Tuning a minibinder against a Cupriavidus surface antigen domain

The starting design is a 79-residue minibinder that rests mainly its second and fourth helices against the target, a surface antigen domain-containing protein from Cupriavidus. Nothing here is measured: every structure and every effect on binding is a computed prediction.

Target sequence: MLAGIVLASFAAGAQAQGNFGFLSDTPLSHLSTEDLSRLEAEVYRVRDEERDAKVTHWKSQTSMPIVEANVTPRTLRRKGTPCRRITVEMRGRGPVLILEPLYCRNAQNAWELQKIDF

Starting binder: SRAEAIEELMDAIIAQLEAEEENPAAAGRPLVPVPPSHNPVLDFALRVARQNPPPDPSALRHDPEARENLARLISLFLQ

Predicted structure:
Amino acid sequence: MLAGIVLASFAAGAQAQGNFGFLSDTPLSHLSTEDLSRLEAEVYRVRDEERDAKVTHWKSQTSMPIVEANVTPRTLRRKGTPCRRITVEMRGRGPVLILEPLYCRNAQNAWELQKIDF
Amino acid sequence: SRAEAIEELMDAIIAQLEAEEENPAAAGRPLVPVPPSHNPVLDFALRVARQNPPPDPSALRHDPEARENLARLISLFLQ
Repeated sequence: MLAGIVLASFAAGAQAQGNFGFLSDTPLSHLSTEDLSRLEAEVYRVRDEERDAKVTHWKSQTSMPIVEANVTPRTLRRKGTPCRRITVEMRGRGPVLILEPLYCRNAQNAWELQKIDF
Repeated sequence: SRAEAIEELMDAIIAQLEAEEENPAAAGRPLVPVPPSHNPVLDFALRVARQNPPPDPSALRHDPEARENLARLISLFLQ
């Protein structure tokens, strides 16, 4: 008896498979050079200035199509060292892209991007 | 320079992904040394690439759009 499994295989997986190149047709690929720099600066500002869990909404100014991002800091300790994980959730054309860099204070009390291992 | 650092990181990431495709055990051992301050950016970009795998790592070497996207990813976090 053939399982007439309804093709309600919801297209959620198909969206994830629509990206044939490396990050092609994603919010990252559609950022203008100027907006890429502005997003980078906003990530650093949020890391440095915003309270934990506060969601900062960001919107591109010169990119077509428009890219939006939610930038959220979360503080944690790593072997006694203060760290912040910054969730950058980018939306626009294509699949949502989530980047989560981790910054920790170094010996000079400056934020330093961390290698995230297993 | 920043542009040279981005290019160096791109080359290192591409080489690493190619090696991992041939031998998955290579994932634990970076093949191309980069300045110690750049290691976290290398590691972050590799993690993103493993979560969003290119269909063929050698395509990163020859596809201008894929290279540009990799450069964009690196540039967001290179300081």

The binder's helix 2 runs along the target's Leu99, Pro101 and the stretch from Leu113 to Asp117. Helix 4 reaches the target's helical Leu28, Leu36, Leu39 and Glu40, while several binder residues gather around a target loop bearing Phe22 and Leu23. Each candidate carries mutations in the binder and is compared with the template, the best design so far.

1. Do Phe44Ala and Leu76Ala cost us anything in binding? Yes, the predicted loss is large, and the template stays. The binder's Phe44 lies against the target's Leu99, Glu100 and Pro101, and its Leu76 against Leu36, Leu39 and Glu40. With alanines there, no reliable complex emerges. Stripping nonpolar bulk from both helices probably leaves hollows, though we cannot divide the blame.

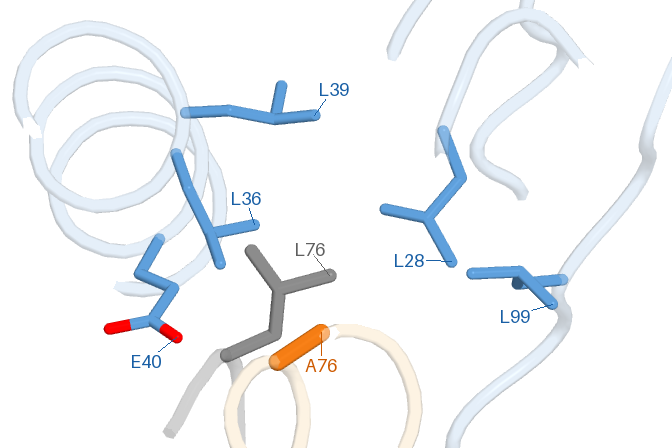
Leu76Ala near the target's Leu36, Leu39 and Glu40, with the old side chain gray, the new one orange and target residues blue. Here and below, any dashes link polar atoms that lie close in one sampled model; the text goes by what most predictions agree on, which may be fewer bonds.

2. Is the Val41Leu and Asn69Tyr candidate an improvement on the template? No, it is predicted to be a long step backward. The binder's Val41 touches the target's Leu113, and Asn69 in helix 4 hydrogen-bonds to the backbone of the target's Phe22 and Leu23. The candidate's placement is uncertain. A bulky tyrosine is unlikely to reproduce the bonds of a small amide, but the larger leucine may also interfere.

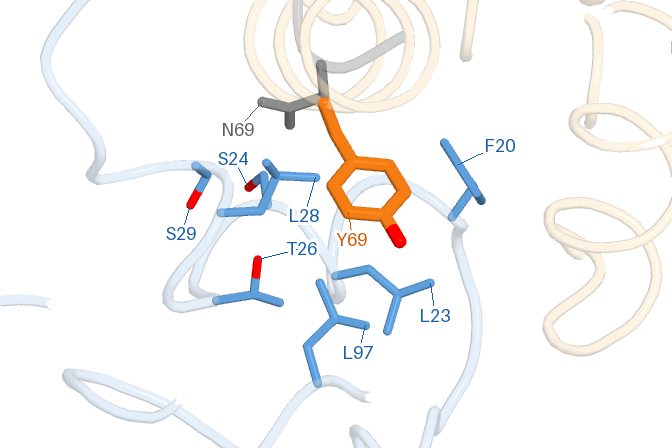
Asn69Tyr beside the target's Leu23, Ser24 and Ser29.

3. Do Asp43Tyr and Phe44Leu affect how the binder binds? They seem to: predicted binding improves, and this candidate becomes the template. In helix 2, Asp43 hydrogen-bonds to the backbone of the target's Ile116 but sits near the like charge of its Asp117. Tyrosine removes that charge and lies against the target's Lys115, Ile116 and Phe118, and the binder's Gln16, Pro30 and Leu46 now meet Phe118 too. Leu44 keeps only the target's Pro101, and the salt bridge from the binder's Arg2 to the target's Glu40 drops out. Less repulsion and more aromatic packing plausibly outweigh the losses, although neither mutation is tested alone.

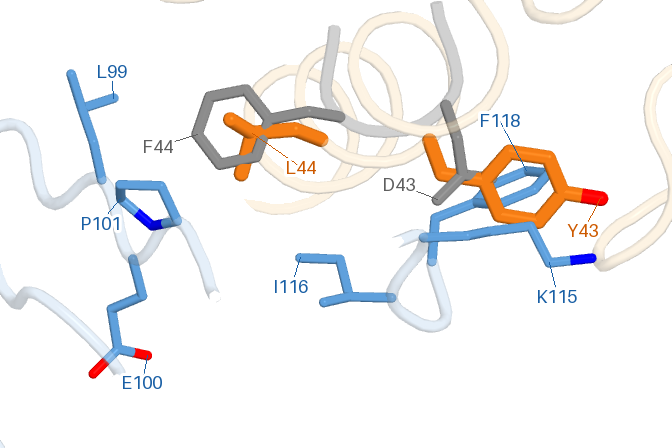
Asp43Tyr and Phe44Leu with the target's Pro101, Lys115, Ile116 and Phe118.

4. May I ask whether Leu70Asp is bad news for binding? Yes, the prediction is much worse, so we keep the template. Leu70 in helix 4 rests on the target's Phe22, and with aspartate the binder finds no dependable position. A carboxylate is costly to remove from water, and a phenyl ring offers little in return, so this site appears to need a nonpolar side chain.

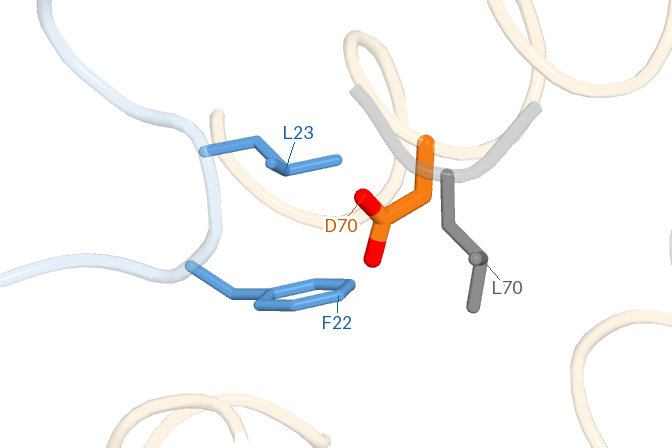
Leu70Asp, laid onto the template's pose, by the target's Phe22 and Leu23.

5. Is there a price for Leu44Arg and Leu76Gln? Yes, a steep one in predicted binding, and neither is kept. The binder's Leu44 covers the target's Pro101, and its Leu76 meets Leu36 and Glu40. The candidate yields no trustworthy complex. Both replacements put polar groups where leucine supplies hydrocarbon, so either could spoil the packing.

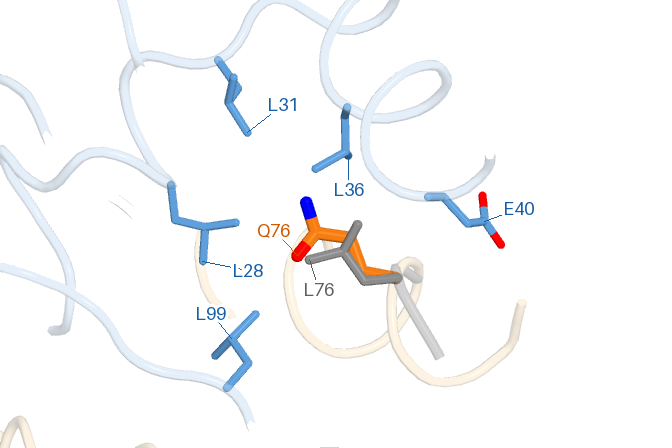
Leu76Gln, laid onto the template's pose, near the target's Leu36 and Glu40.

6. Does Pro40Ser improve on the template? No, it is a predicted step backward. The binder's Pro40, early in helix 2, nestles against the target's Leu113, Gln114 and Lys115. Serine hydrogen-bonds to their backbone, and the binder's Arg47 gains a salt bridge to the target's Glu100. Yet the binder's Gln16 and Pro30 leave the target's Phe118, and its Leu44 leaves Pro101. Proline's rigid ring may position the helix in a way that extra polar bonds cannot replace.

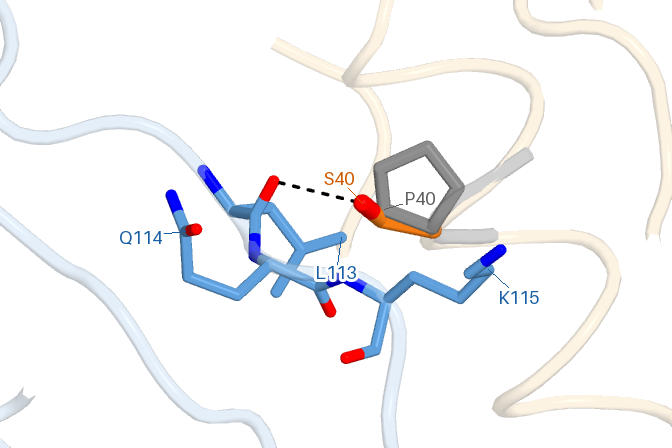
Pro40Ser against the target's Leu113, Gln114 and Lys115.

7. Do Arg50Glu and Ser75Gly make a difference to binding? They seem to: predicted binding weakens sharply, and the template stands. Arg50 in helix 2 lies on the target's Phe118 and hydrogen-bonds to its backbone, whereas glutamate only grazes it. The binder's Gln16 and Pro30 also lose that ring. Phe118 ends the target chain as shown, so its terminal carboxylate could repel glutamate. Binder position 75 hardly meets the target either way, but glycine may loosen helix 4.

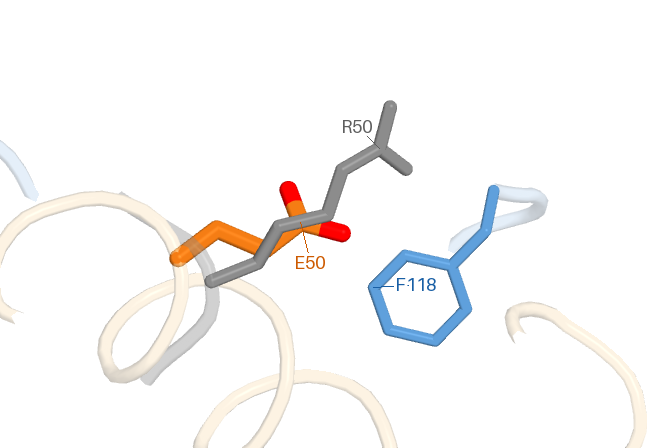
Arg50Glu next to the target's Phe118.

8. Would Arg50Leu with Leu76Ala be bad news? Yes, predicted binding falls a long way, and both are dropped. No convincing arrangement of the complex appears. Leucine cannot make the hydrogen bond that Arg50 gives the target's Phe118, and alanine is probably too short to stand in for Leu76 against the target's Leu36 and Glu40. Either loss could be responsible.

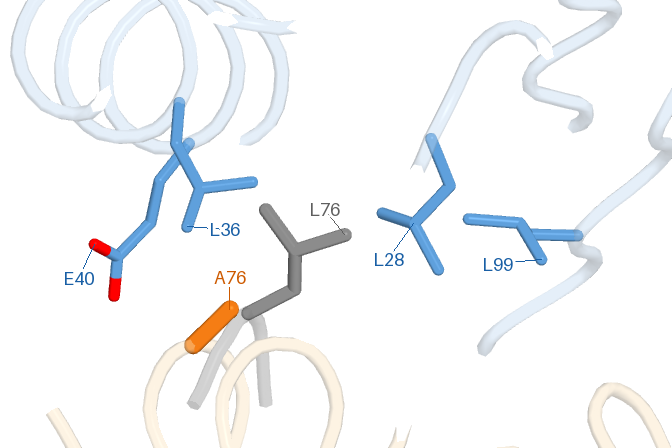
Leu76Ala, laid onto the template's pose, facing the target's Leu36 and Glu40.

9. Does Pro55Lys cost us any binding? No, the model shows a gain, and Lys55 joins the template. In the loop after helix 2, proline only brushes the target's Phe20, and lysine only brushes its Gly18. Meanwhile the binder's Arg47 stops resting on the target's Phe118. These contacts do not explain the improvement.

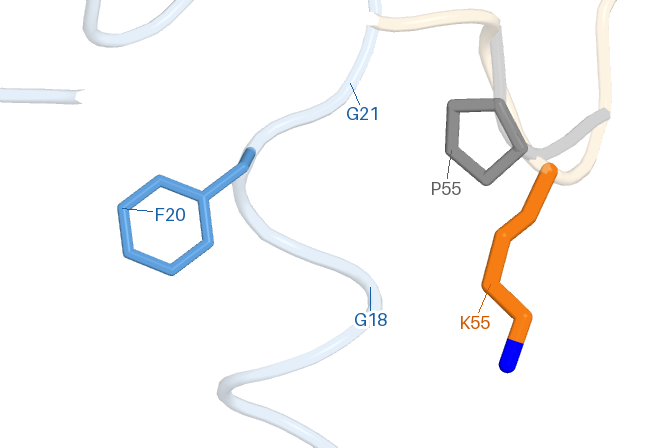
Pro55Lys near the target's Gly18, Phe20 and Gly21.

10. Is the Arg50Asn and Phe77Tyr candidate better than the template? No, it is predicted to be far worse. The shorter asparagine loses Arg50's hydrogen bond to the backbone of the target's Phe118. In helix 4, tyrosine meets the target's Leu99 and Pro101 just as phenylalanine does, but brings a hydroxyl to a nonpolar patch. The lost bond is the more visible change, though the hydroxyl could hurt too.

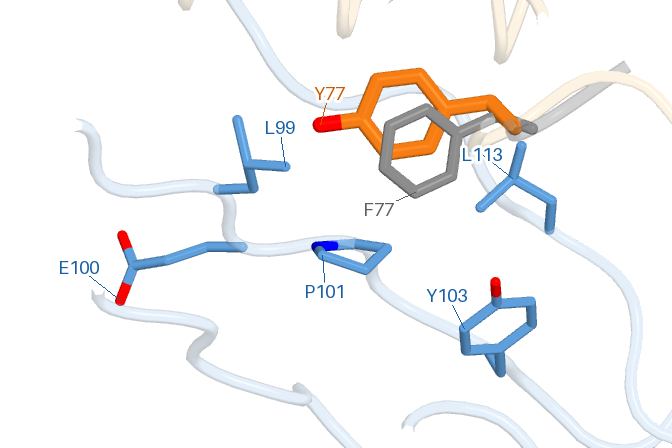
Phe77Tyr by the target's Leu99, Pro101 and Tyr103.

11. Can you tell whether Arg47Gln and Pro53Phe affect binding? They appear to: predicted binding weakens greatly, so neither goes forward. Glutamine in helix 2 touches the target's Ile116 and Phe118 but lacks Arg47's hydrogen bond to the backbone of the target's Asp117. In the binder's loop, Phe53 settles on the target's Gly21 and Phe22, where proline makes little contact. The binder's Gln16 and Pro30, however, come off the target's Phe118. New packing seemingly fails to offset a looser hold on the target's tail, or a less rigid loop.

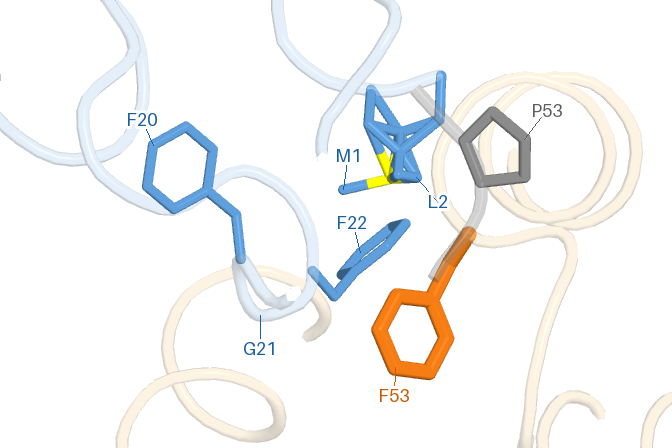
Pro53Phe alongside the target's Phe20, Gly21 and Phe22.

12. Might Asn39Ala and Ala49Ile be bad news for the binder? No, the prediction is good news, and both enter the template. The binder's Ala39 sits against the target's Lys115, which asparagine scarcely reaches. Further along helix 2, Ile49 offers the target's Phe22 more hydrocarbon than alanine does. The binder's Asn69 also closes on Phe22, its Lys55 on Phe20 and its Arg47 on Phe118, although Pro30 slips away from Phe118. A snugger fit is a reasonable inference, with the credit belonging to the pair.

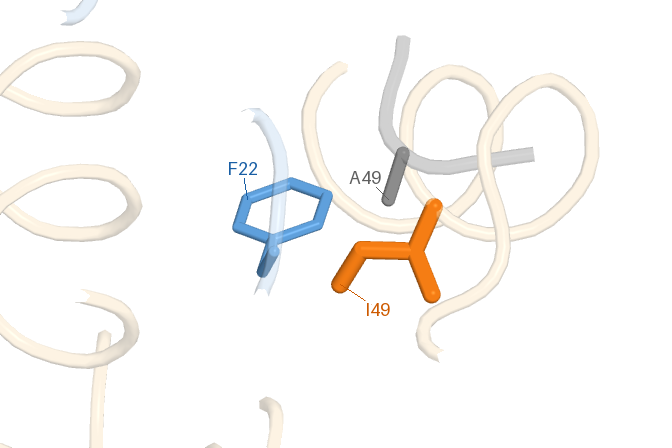
Ala49Ile against the target's Phe22.

13. Do we give anything up with Pro30Ile and Arg72Gln? Yes, some predicted binding is lost, and the template holds. The binder's loop residue 30 gains packing on the target's Phe118 as isoleucine. In helix 4, Arg72 hydrogen-bonds to the backbone of the target's Leu28 and Leu31, while glutamine retains the bond to Leu31 but no longer reaches Leu28. The binder's Ala39 and Pro40 also part from the target's Lys115. Arginine's reach may matter, but the two mutations are not separated.

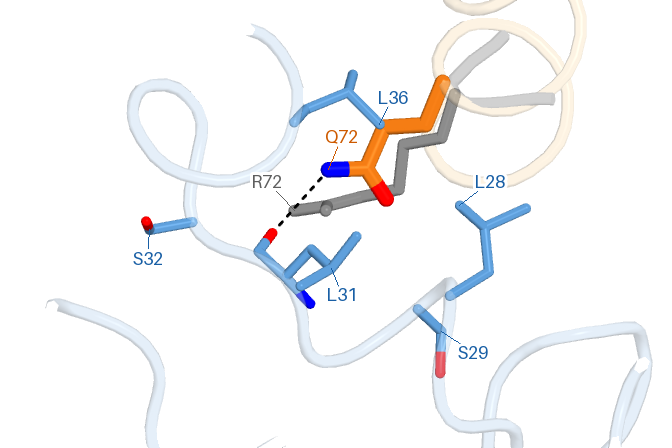
Arg72Gln among the target's Leu28, Leu31 and Leu36.

14. Is Val48Ile an improvement? No, it is predicted to be on par, and the template keeps valine. Both side chains project from helix 2 onto the target's Leu99, and the binder's Leu73 picks up a contact with the target's Leu28. The site seems to have room for the extra carbon without rewarding it.

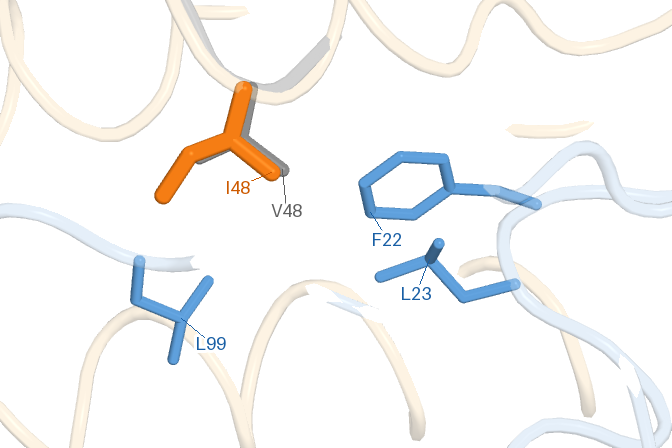
Val48Ile near the target's Phe22, Leu23 and Leu99.

15. Do Pro54Glu and Ala66Pro alter binding? They seem to: it weakens in the model, and both are set aside. The binder's loop residue Pro54 and helix 4 residue Ala66 both touch the target's Phe22. Their replacements shift away, glutamate to the target's Phe20 and Leu23 and proline to Leu23. The binder's Leu60 loses Phe22 as well, though Val48 gains it. A charge among nonpolar residues, or a proline within a helix, could disturb the enclosure around this ring.

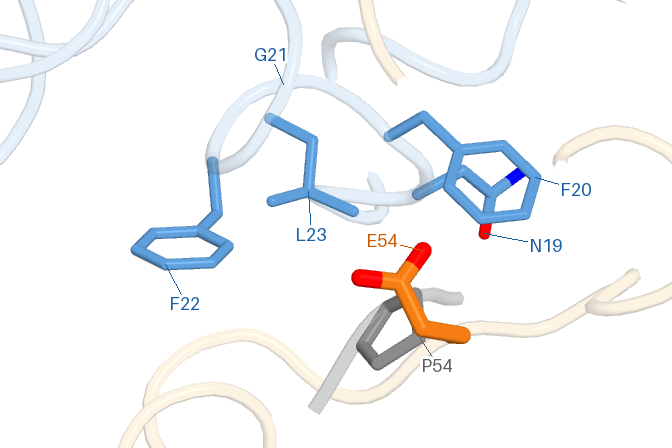
Pro54Glu beside the target's Phe20, Phe22 and Leu23.

16. May I ask if Leu76Ile is bad news? Yes, predicted binding drops, so leucine stays. In this template Leu76 spans the target's Leu36, Leu39 and Glu40, whereas isoleucine reaches only Leu36. The binder's Asn69 also loses its hydrogen bond to the backbone of the target's Phe22. The two side chains are isomers, so shape probably matters here: isoleucine branches closer to the backbone and fills the site differently.

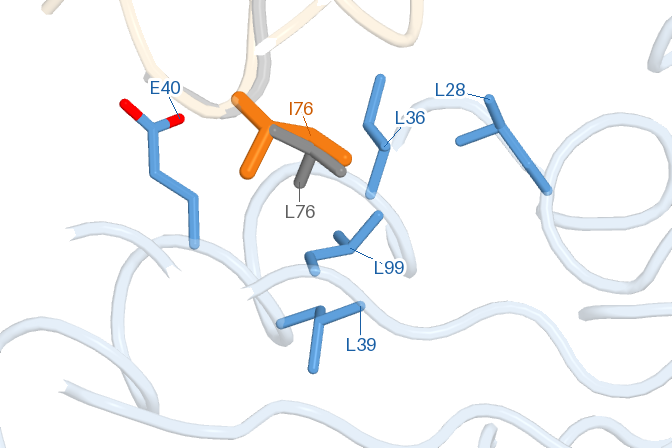
Leu76Ile facing the target's Leu36, Leu39 and Glu40.

17. Do Pro40Tyr and Arg50Met cost us binding? Yes, the predicted cost is heavy, and the template is unchanged. The candidate has no credible docked position. Tyrosine may be too large for proline's place against the target's Leu113, Gln114 and Lys115, and methionine cannot supply Arg50's hydrogen bond to the target's Phe118. We cannot tell which matters more.

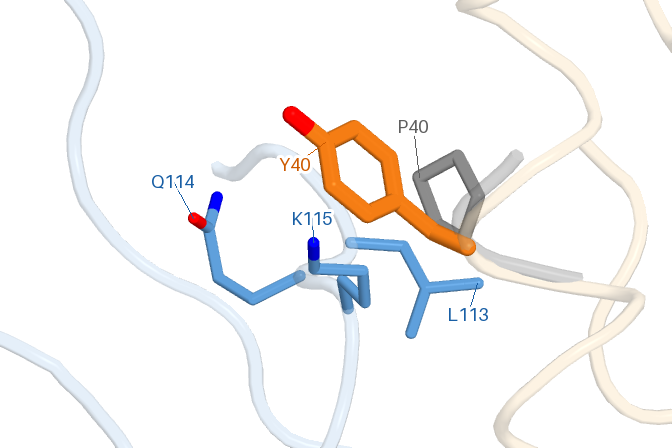
Pro40Tyr by the target's Leu113, Gln114 and Lys115.

The best design is candidate 12, which carries Asn39Ala, Asp43Tyr, Phe44Leu, Ala49Ile and Pro55Lys. It is predicted to bind far better than the starting design, with a confidently modelled interface.

Final binder: SRAEAIEELMDAIIAQLEAEEENPAAAGRPLVPVPPSHAPVLYLALRVIRQNPPKDPSALRHDPEARENLARLISLFLQ

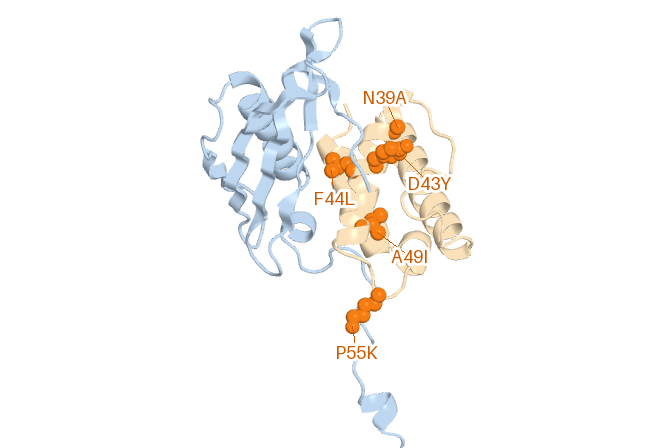
The final complex, with the target pale blue, the binder pale orange and the side chains that differ from the start as orange spheres.

What does this target want from a binder? The predictions favor nonpolar cover for the target's Phe22, supplied by the binder's Ile49, Pro54, Leu60, Ala66, Leu73 and Leu70, the last of which does not tolerate aspartate. They favor leucine at binder position 76 against the target's helix, and hydrophobic side chains at 44, 48 and 77 over the target's Leu99 and Pro101. Along the target's tail, the preferred binder residues are a small Ala39, a rigid Pro40 and an aromatic Tyr43 in place of an acid. Lysine is favored at binder position 55, for no clear structural reason.

The predictions also favor keeping the binder's Arg47, Arg50, Asn69 and Arg72, all of which hydrogen-bond to the target's backbone. Every candidate that replaces one fares worse, though always with a second mutation present. Avoid charges on the nonpolar patches, shrinking or reshaping the binder's Leu76, and trading established packing for extra hydrogen bonds.